# Nanobody mutations against a bacterial DUF4440 protein

An arginine on a helix stands out at this site on a bacterial DUF4440 domain-containing protein, where leucines and aromatic rings lie beside polar strand residues. The binder is a nanobody. All structures here are modelled, so every effect on binding is a prediction and not a measurement.

Target: MTKMPWRHSIPNTRRRSKTTISPSWIVSWPILADDFALVTGLGKTYTKTDLLNEARSKRTVYEHQEDSAQKVRVWGDTAVVTALLWAKGTEEGKPFDYKLWFSDTYVRTPAGWRYVFGQASTRLPKAP

Starting nanobody: QVQLVESGGGLVRPGGSLRLSCAASGSINIFLFMGWYRQAPGKQRELVARIFLDGSPDYADSVKGRFTISRDNAKNAVYLQMNSLKPEDTAVYYCNARNIGSSPREYWGQGTQVTVSS

The predicted pose of the binder on its target:
């Protein structure tokens, strides 16, 4: 565990993240909504503050992160991104290696796109 | 798709100063934190400083009072002002960021060399 192969654990280049929000809709970086919520596969809701607190209190080291099967759907000022996540690493010294589907919802305002909601599935059976 | 590009490394005498910059480019990302790690030859990579979305910083004990981290959210950039540099600060410094969201991804730069030597 003392080896830290940082330079190779980071997903690189155009690997599976084929698209995000359509370029024709985006003229600036999105802002995280004040009322942002993330709902986990077990039904727990995390706010922006909850995510900040968790990041301060938990040590997570990623060995592999990859999004695949990404799709973007746009209806006027609303966009939804779905994808398959593969994440592998350790959290508080405990290993994890899992896949799950997620969706992220963005809404366009006069100030630009806002990231308003995320939802993850439960982890797929048969953690790799 | 996201790239972190560091700059500002170099050679400096003990007691001198350097300012590291790192900018993110690529797709849409909101970073929960951005920061810097360093790795000296034969040693493990260690956290130097990171700054969270709410502006709060976190520093390694060895750099407190000498280094200052800041971020510019409009540019998706992070900066490390390094003052009172010592030979033990010699390392490759890596920019690091983790996005917020359903797929929390972590990104690393290629690194920039900082050398403190008389």
């Amino acid at each position: 565990m003392t080896k830290m192969p940082w330079r190779h654990s980071i997903p690189n280049t155009r690997r599976r993240s084929k698209t995000t929000i359509s370029p024709s809709w985006i003229v600036s970086w999105p802002i995280l909504a004040d009322d942002f919520a993330l709902v986990t596969g077990l039904g727990k809701t995390y706010t922006k503050t909850d995510l900040l607190n968790e990041a301060r209190s938990k040590r997570t080291v990623y060995e592999h992160q990859e999004d695949s099967a990404q799709k973007v759907r746009v209806w006027g000022d609303t966009a939804v991104v779905t994808a398959l996540l593969w994440a592998k690493g350790t959290e508080e010294g405990k290993p994890f290696d899992y896949k799950l589907w997620f969706s992220d919802t963005y809404v366009r305002t006069p100030a630009g796109w806002r990231y308003v909601f995320g939802q993850a599935s439960t982890r797929l059976p048969k953690a790799p | 798709q996201v790239q972190l590009v560091e700059s500002g490394g170099g050679l400096v005498r003990p007691g001198g100063s350097l300012r590291l910059s790192c900018a993110a480019s690529g797709s849409i990302n909101i970073f929960l934190f951005m920061g810097w790690y360093r790795q000296a030859p034969g040693k493990q990579r260690e956290l130097v400083a990171r700054i969270f979305l709410d502006g709060s910083p976190d520093y390694a004990d060895s750099v407190k009072g000498r280094f200052t981290i800041s971020r510019d959210n409009a540019k998706n950039a992070v900066y490390l002002q390094m003052n009172s540099l010592k030979p033990e600060d010699t390392a490759v410094y890596y920019c690091n960021a983790r996005n917020i969201g359903s797929s929390p991804r972590e990104y690393w730069g290629q690194g920039t060399q900082v050398t403190v030597s008389s």

Numbering is sequential along each chain, with no antibody scheme. At the start, the nanobody's CDR1 meets the target's P30–L32 loop, CDR2 covers the helix bearing that arginine, R56, and CDR3 lies along the strands. Mutations are always in the nanobody, and each mutant is compared with the working design, the best so far.

## G101P

Computed binding goes down sharply with G101P. The CDR3 glycine only grazes target L38 and Y115, and the mutant yields no reliable pose. The loop may need a backbone shape or clearance that only glycine allows.

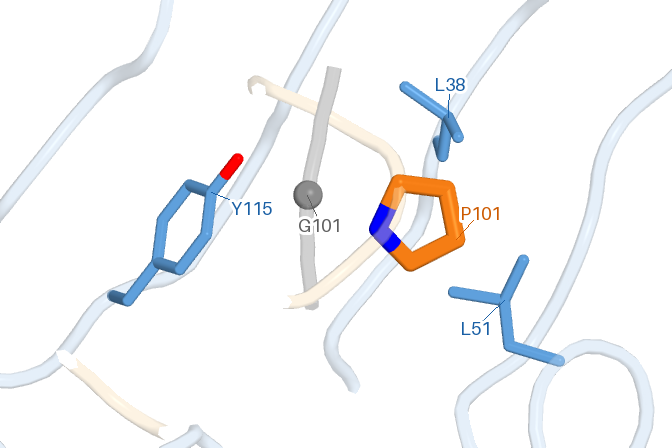
G101P overlaid on the earlier pose near target L38, L51 and Y115, with the old side chain gray, the new one orange and target residues blue. The close-ups each come from a single predicted structure, whose polar contacts are dashed; the discussion ignores those that don't recur across predictions.

## L32F

L32F is predicted to destabilize the complex severely. This CDR1 leucine rests against target L52 and A55, whereas the phenylalanine mutant cannot be placed with confidence. Hydrophobicity alone seems insufficient on this helix, so shape probably matters.

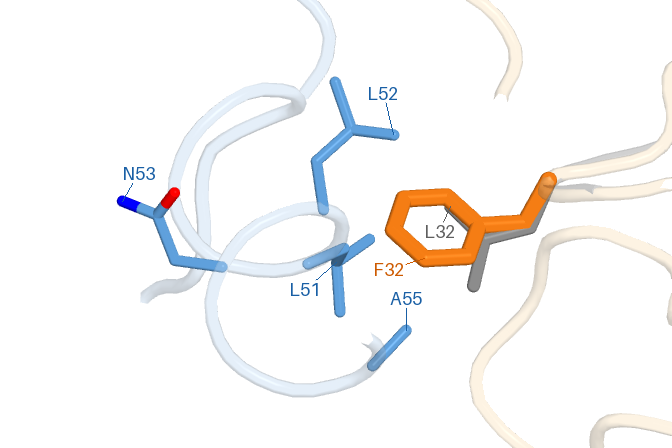
L32F overlaid on the earlier pose beside target L51, L52 and A55.

## S56R/I100V/R105L

With S56R/I100V/R105L, the modelled interface improves, and all three mutations enter the working design. In a shifted pose, the new CDR2 arginine lies against target R56 despite their like charges, replacing the serine's hydrogen bond. In CDR3, V100 keeps target L32 and exchanges L51 for Y115. L105 gives up the salt bridge to target D67 but packs against K18, Q65 and D67. Better packing may outweigh the lost polar bonds, though no single mutation can be credited.

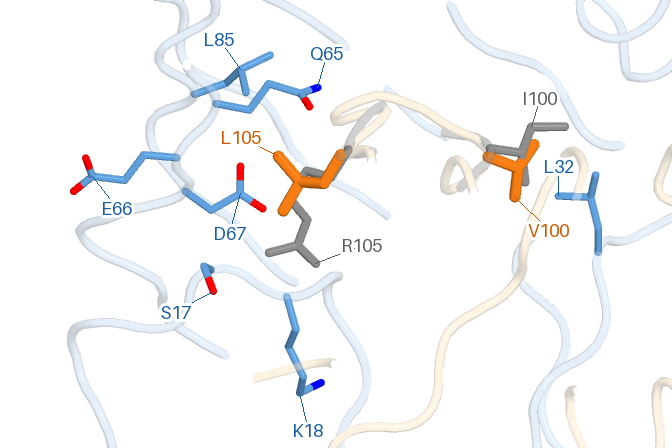
R105L and I100V with target K18, L32, Q65 and D67.

## N99T/G101Y/P104R

The modelled interface deteriorates badly under N99T/G101Y/P104R, all in CDR3. T99 loses the asparagine's faint contact with target T19, while Y101 packs on target Y106 and Y115. The pose moves, and backbone-mediated hydrogen bonds disappear between position 104 and target Q65, and between nanobody R98 and target T60. The added aromatic packing apparently cannot compensate.

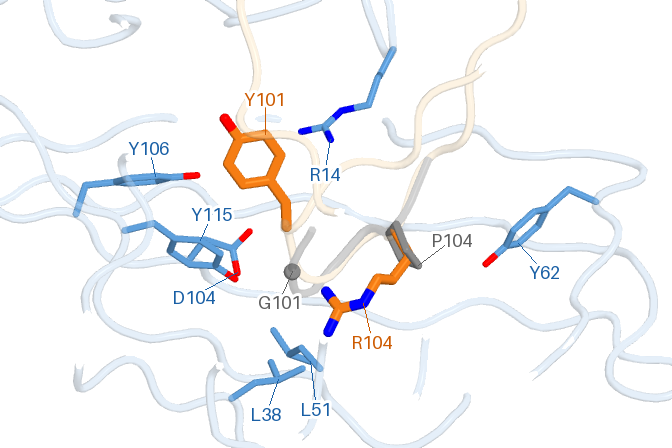
G101Y and P104R among target L38, Y62, Y106 and Y115.

## I28T/S102F/S103R

I28T/S102F/S103R sends computed binding far down. As the nanobody shifts, CDR1 position 28 leaves target W29 for W6. The new phenylalanine packs widely, including on target L38 and A120, but forfeits the serine's hydrogen bonds to target D104 and Y115. R103 turns a hydrogen bond with target D67 into a salt bridge, while nanobody P104 loses its bond to Q65. Bulk may be displacing the loop.

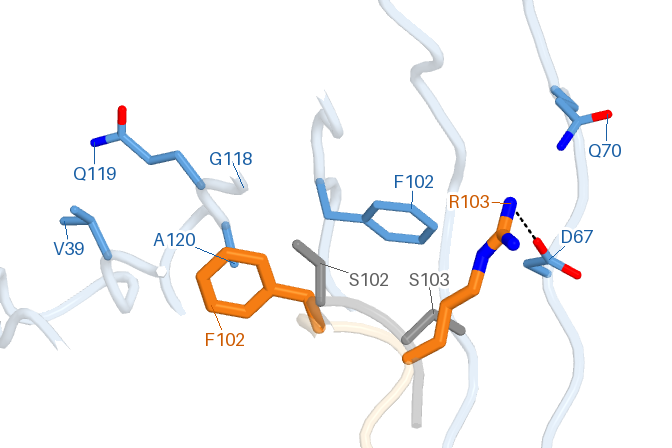
S102F and S103R near target D67, F102, Q119 and A120.

## S27K

Computed binding is essentially unchanged by S27K, which is not kept. The CDR1 serine brushes target R16 and I21, and the lysine hydrogen-bonds to target Q70. The pose shifts and nanobody F33 leaves target A55, perhaps cancelling the gain.

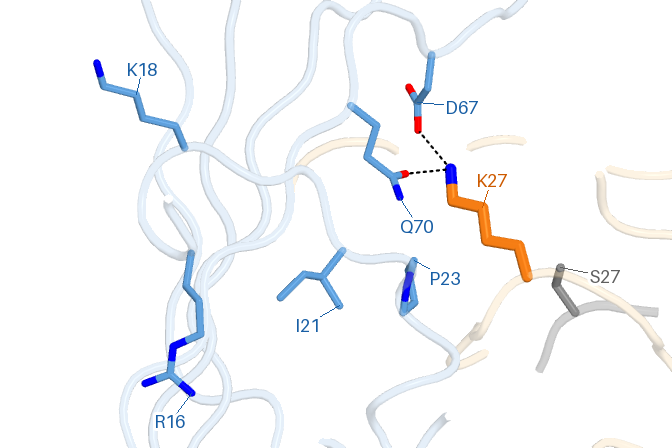
S27K with target R16, I21 and Q70.

## Y107A

Y107A is predicted to destabilize the complex strongly. The tyrosine only skims target S17 and K18, and alanine has no lasting contact, although nanobody D58 gains a salt bridge to target R56. These contacts do not explain the loss. The ring may support CDR3 itself.

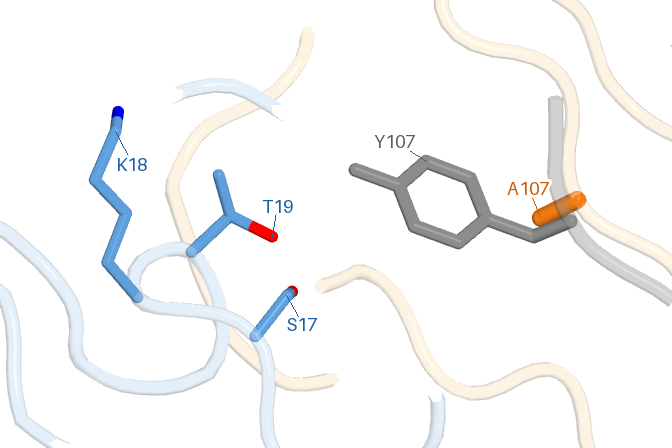
Y107A beside target S17, K18 and T19.

## D58F/G101W/Y107F

For D58F/G101W/Y107F, computed binding goes down steeply. No dependable pose emerges, though all three original residues touch the target only lightly, D58 at target R56. The cause is unresolved, but tryptophan, like proline and tyrosine, could disrupt a loop that relies on G101.

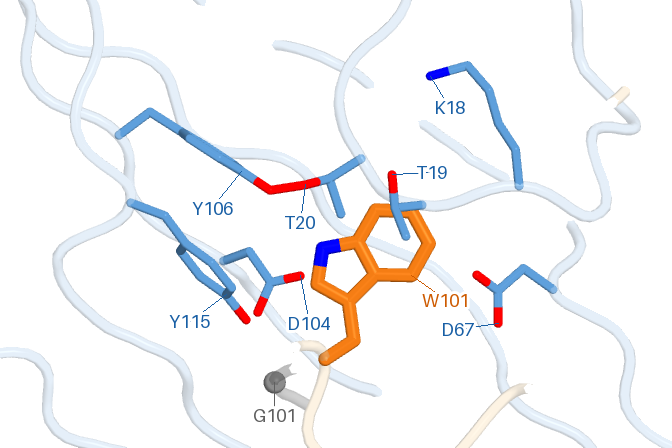
G101W overlaid on the earlier pose near target D104, Y106 and Y115.

## S27Y/I30F/S102N

A large deterioration of the modelled interface follows S27Y/I30F/S102N. In an altered pose, Y27 reaches target I26 and V81, while F30 keeps the isoleucine's contacts with target P30, I31 and L32 but loses Y115. N102 rests on target L38 and A120 without the serine's hydrogen bonds, suggesting that polarity needs the right geometry here.

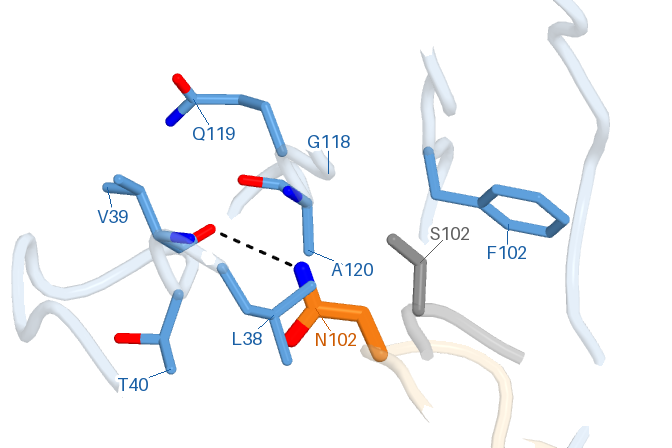
S102N near target L38, F102 and A120.

## L53F/S102V/P104T

L53F/S102V/P104T is predicted to destabilize the complex greatly, leaving no trustworthy pose. Beforehand, CDR2 L53 packs on target L32, S102 bonds to target D104 and Y115, and the P104 backbone bonds to target Q65. Valine lacks serine's hydroxyl and threonine lacks proline's rigidity, but the effects cannot be separated.

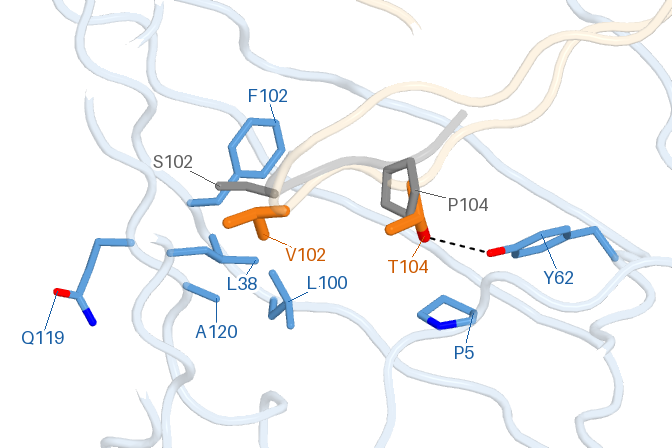
S102V and P104T near target L38, Y62 and F102.

## F52D/N99Y/S103M

Computed binding drops a long way with F52D/N99Y/S103M, and the pose becomes uncertain. The mutant removes a CDR2 ring covering target L52, A55 and R56, enlarges a residue near target T19, and deletes the hydroxyl that bonds to target D67. Placing a charge against the helix's nonpolar face is one plausible cost.

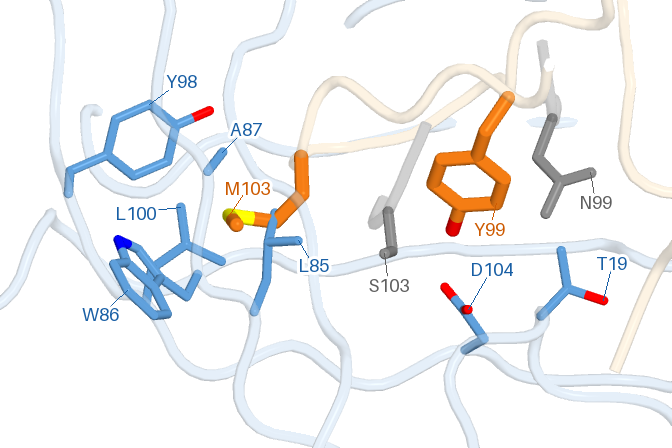
S103M and N99Y overlaid on the earlier pose near target T19, L85 and D104.

## L32T

The modelled interface deteriorates markedly with L32T. Threonine keeps target L52 but loses A55, the pose shifts, and nanobody R98 lets go of target T60. New polar contacts from CDR2 to target N53 and R56 do not rescue it. Together with L32F, this suggests that leucine's size and shape suit the helix.

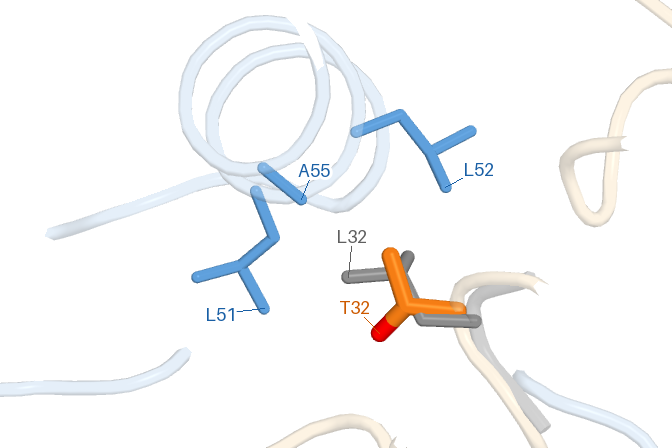
L32T against target L51, L52 and A55.

## D54E

D54E takes computed binding down heavily despite preserving the charge. The CDR2 aspartate packs on target L52, whereas glutamate only grazes L52 and R56, and the bond from nanobody R98 to target T60 is lost. The longer side chain probably fits the helix less well.

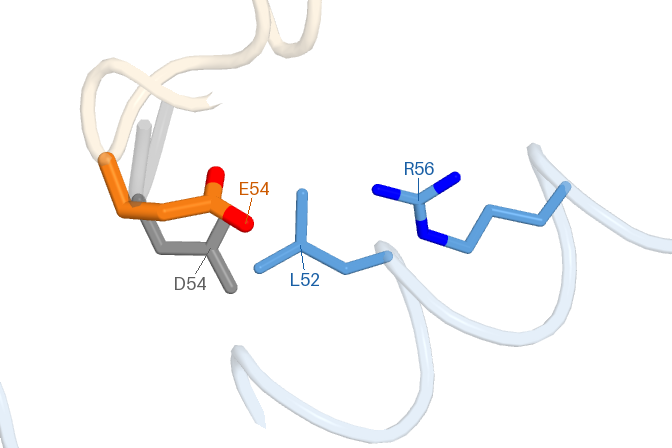
D54E beside target L52 and R56.

## I28V/N29S/E106V

I28V/N29S/E106V is predicted to destabilize the complex substantially. V28 moves from target W29 to P23, P30 and Y106, and position 29 trades a faint contact with target K18 for one with W29. V106 preserves the glutamate's packing on target Y62 and backbone bond to Q65. However, the shifted pose breaks hydrogen bonds from nanobody R98, S102 and P104 to target T60, Y115 and Q65, respectively, which may explain the loss.

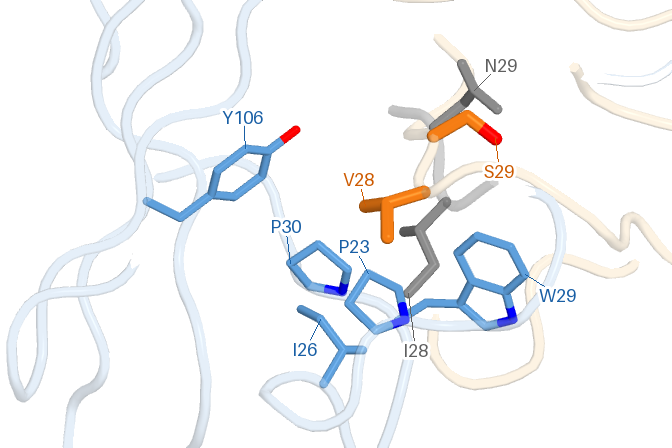
I28V and N29S near target P23, W29 and P30, with the old binder overlaid on the new pose.

## S102A

Computed binding goes down with S102A, though less than in the combined mutants at this position. Alanine still packs on target F102, but the pose shifts and the bonds to target D104 and Y115 vanish. This isolated mutation suggests that the hydroxyl helps seat CDR3.

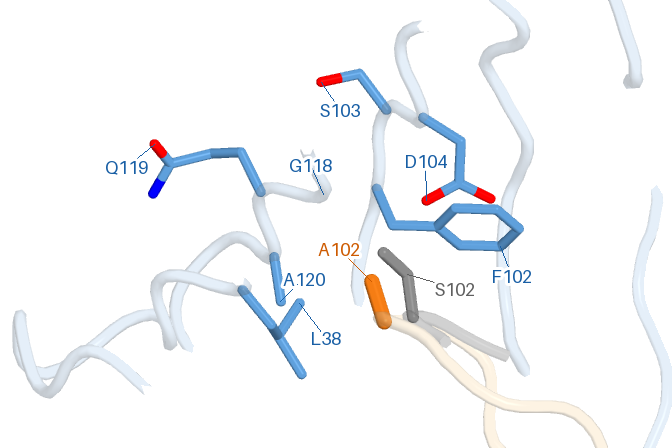
S102A with target F102 and D104.

## I28H/F52L/S102T

Under I28H/F52L/S102T, the modelled interface deteriorates drastically, with no credible pose. The mutations alter the side chains meeting target W29, the helix and target D104. Threonine retains a hydroxyl but adds a methyl group that could crowd the site, although either other mutation might be responsible.

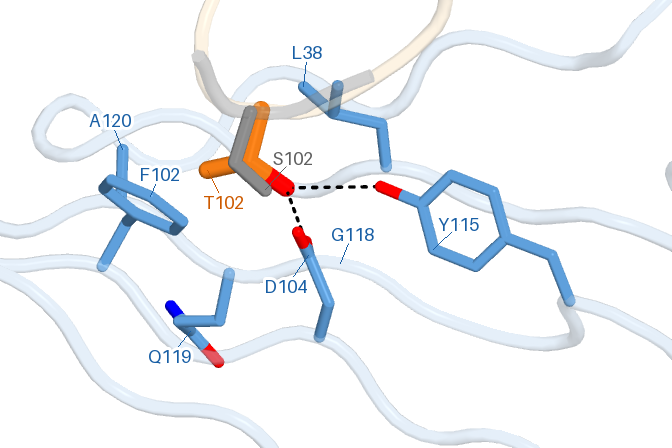
S102T near target F102, D104 and Y115.

## I28V

I28V is predicted to stabilize the complex and joins the working design. Valine keeps the isoleucine's contact with target W29 and adds P30 as the pose adjusts, so the shorter side chain may nestle better against this loop. The earlier loss with I28V/N29S/E106V therefore probably stems from the other mutations or their combination.

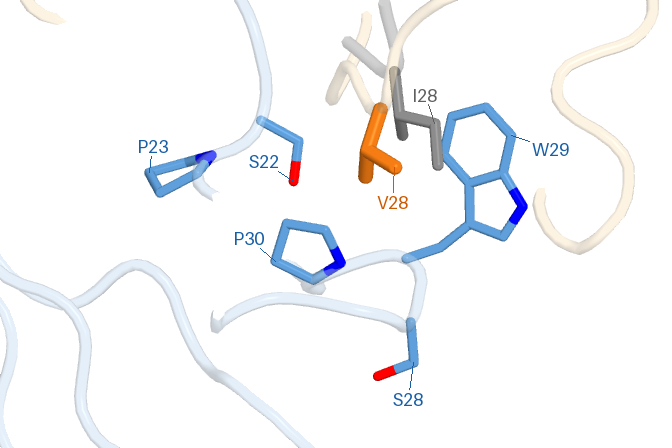
I28V against target W29 and P30.

## What this target wants

The best design carries I28V/S56R/I100V/R105L. Its computed binding is far above the start's, and its interface is modelled with confidence.

Final nanobody: QVQLVESGGGLVRPGGSLRLSCAASGSVNIFLFMGWYRQAPGKQRELVARIFLDGRPDYADSVKGRFTISRDNAKNAVYLQMNSLKPEDTAVYYCNARNVGSSPLEYWGQGTQVTVSS

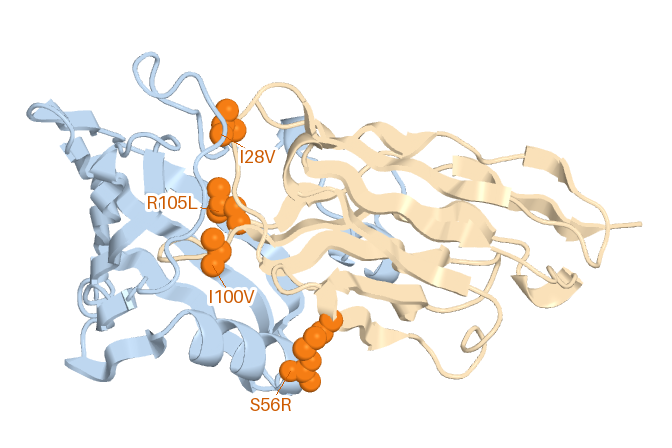
The final complex, with the target pale blue, the nanobody pale orange and side chains that differ from the start as orange spheres.

The predictions favor compact aliphatic side chains against the target's W29–L32 loop and Y115, supplied by nanobody V28, I30 and V100. On the target helix, they favor leucine at nanobody position 32 and aspartate at 54. F52 also covers that helix, and nanobody D58 pairs with target R56, although neither is tested alone.

Along the strands, the favored CDR3 keeps G101, a serine at 102 for target D104 and Y115, and a tyrosine at 107. S103 bonds to target D67, R98 to the target T60 backbone, and the backbones of P104 and E106 to target Q65. Position 105 accepts leucine without a salt bridge.

The models argue against bulk at nanobody positions 101 and 102, resizing 32 or 54, and gaining contacts at the expense of the hydrogen bonds that appear to hold CDR3 in place.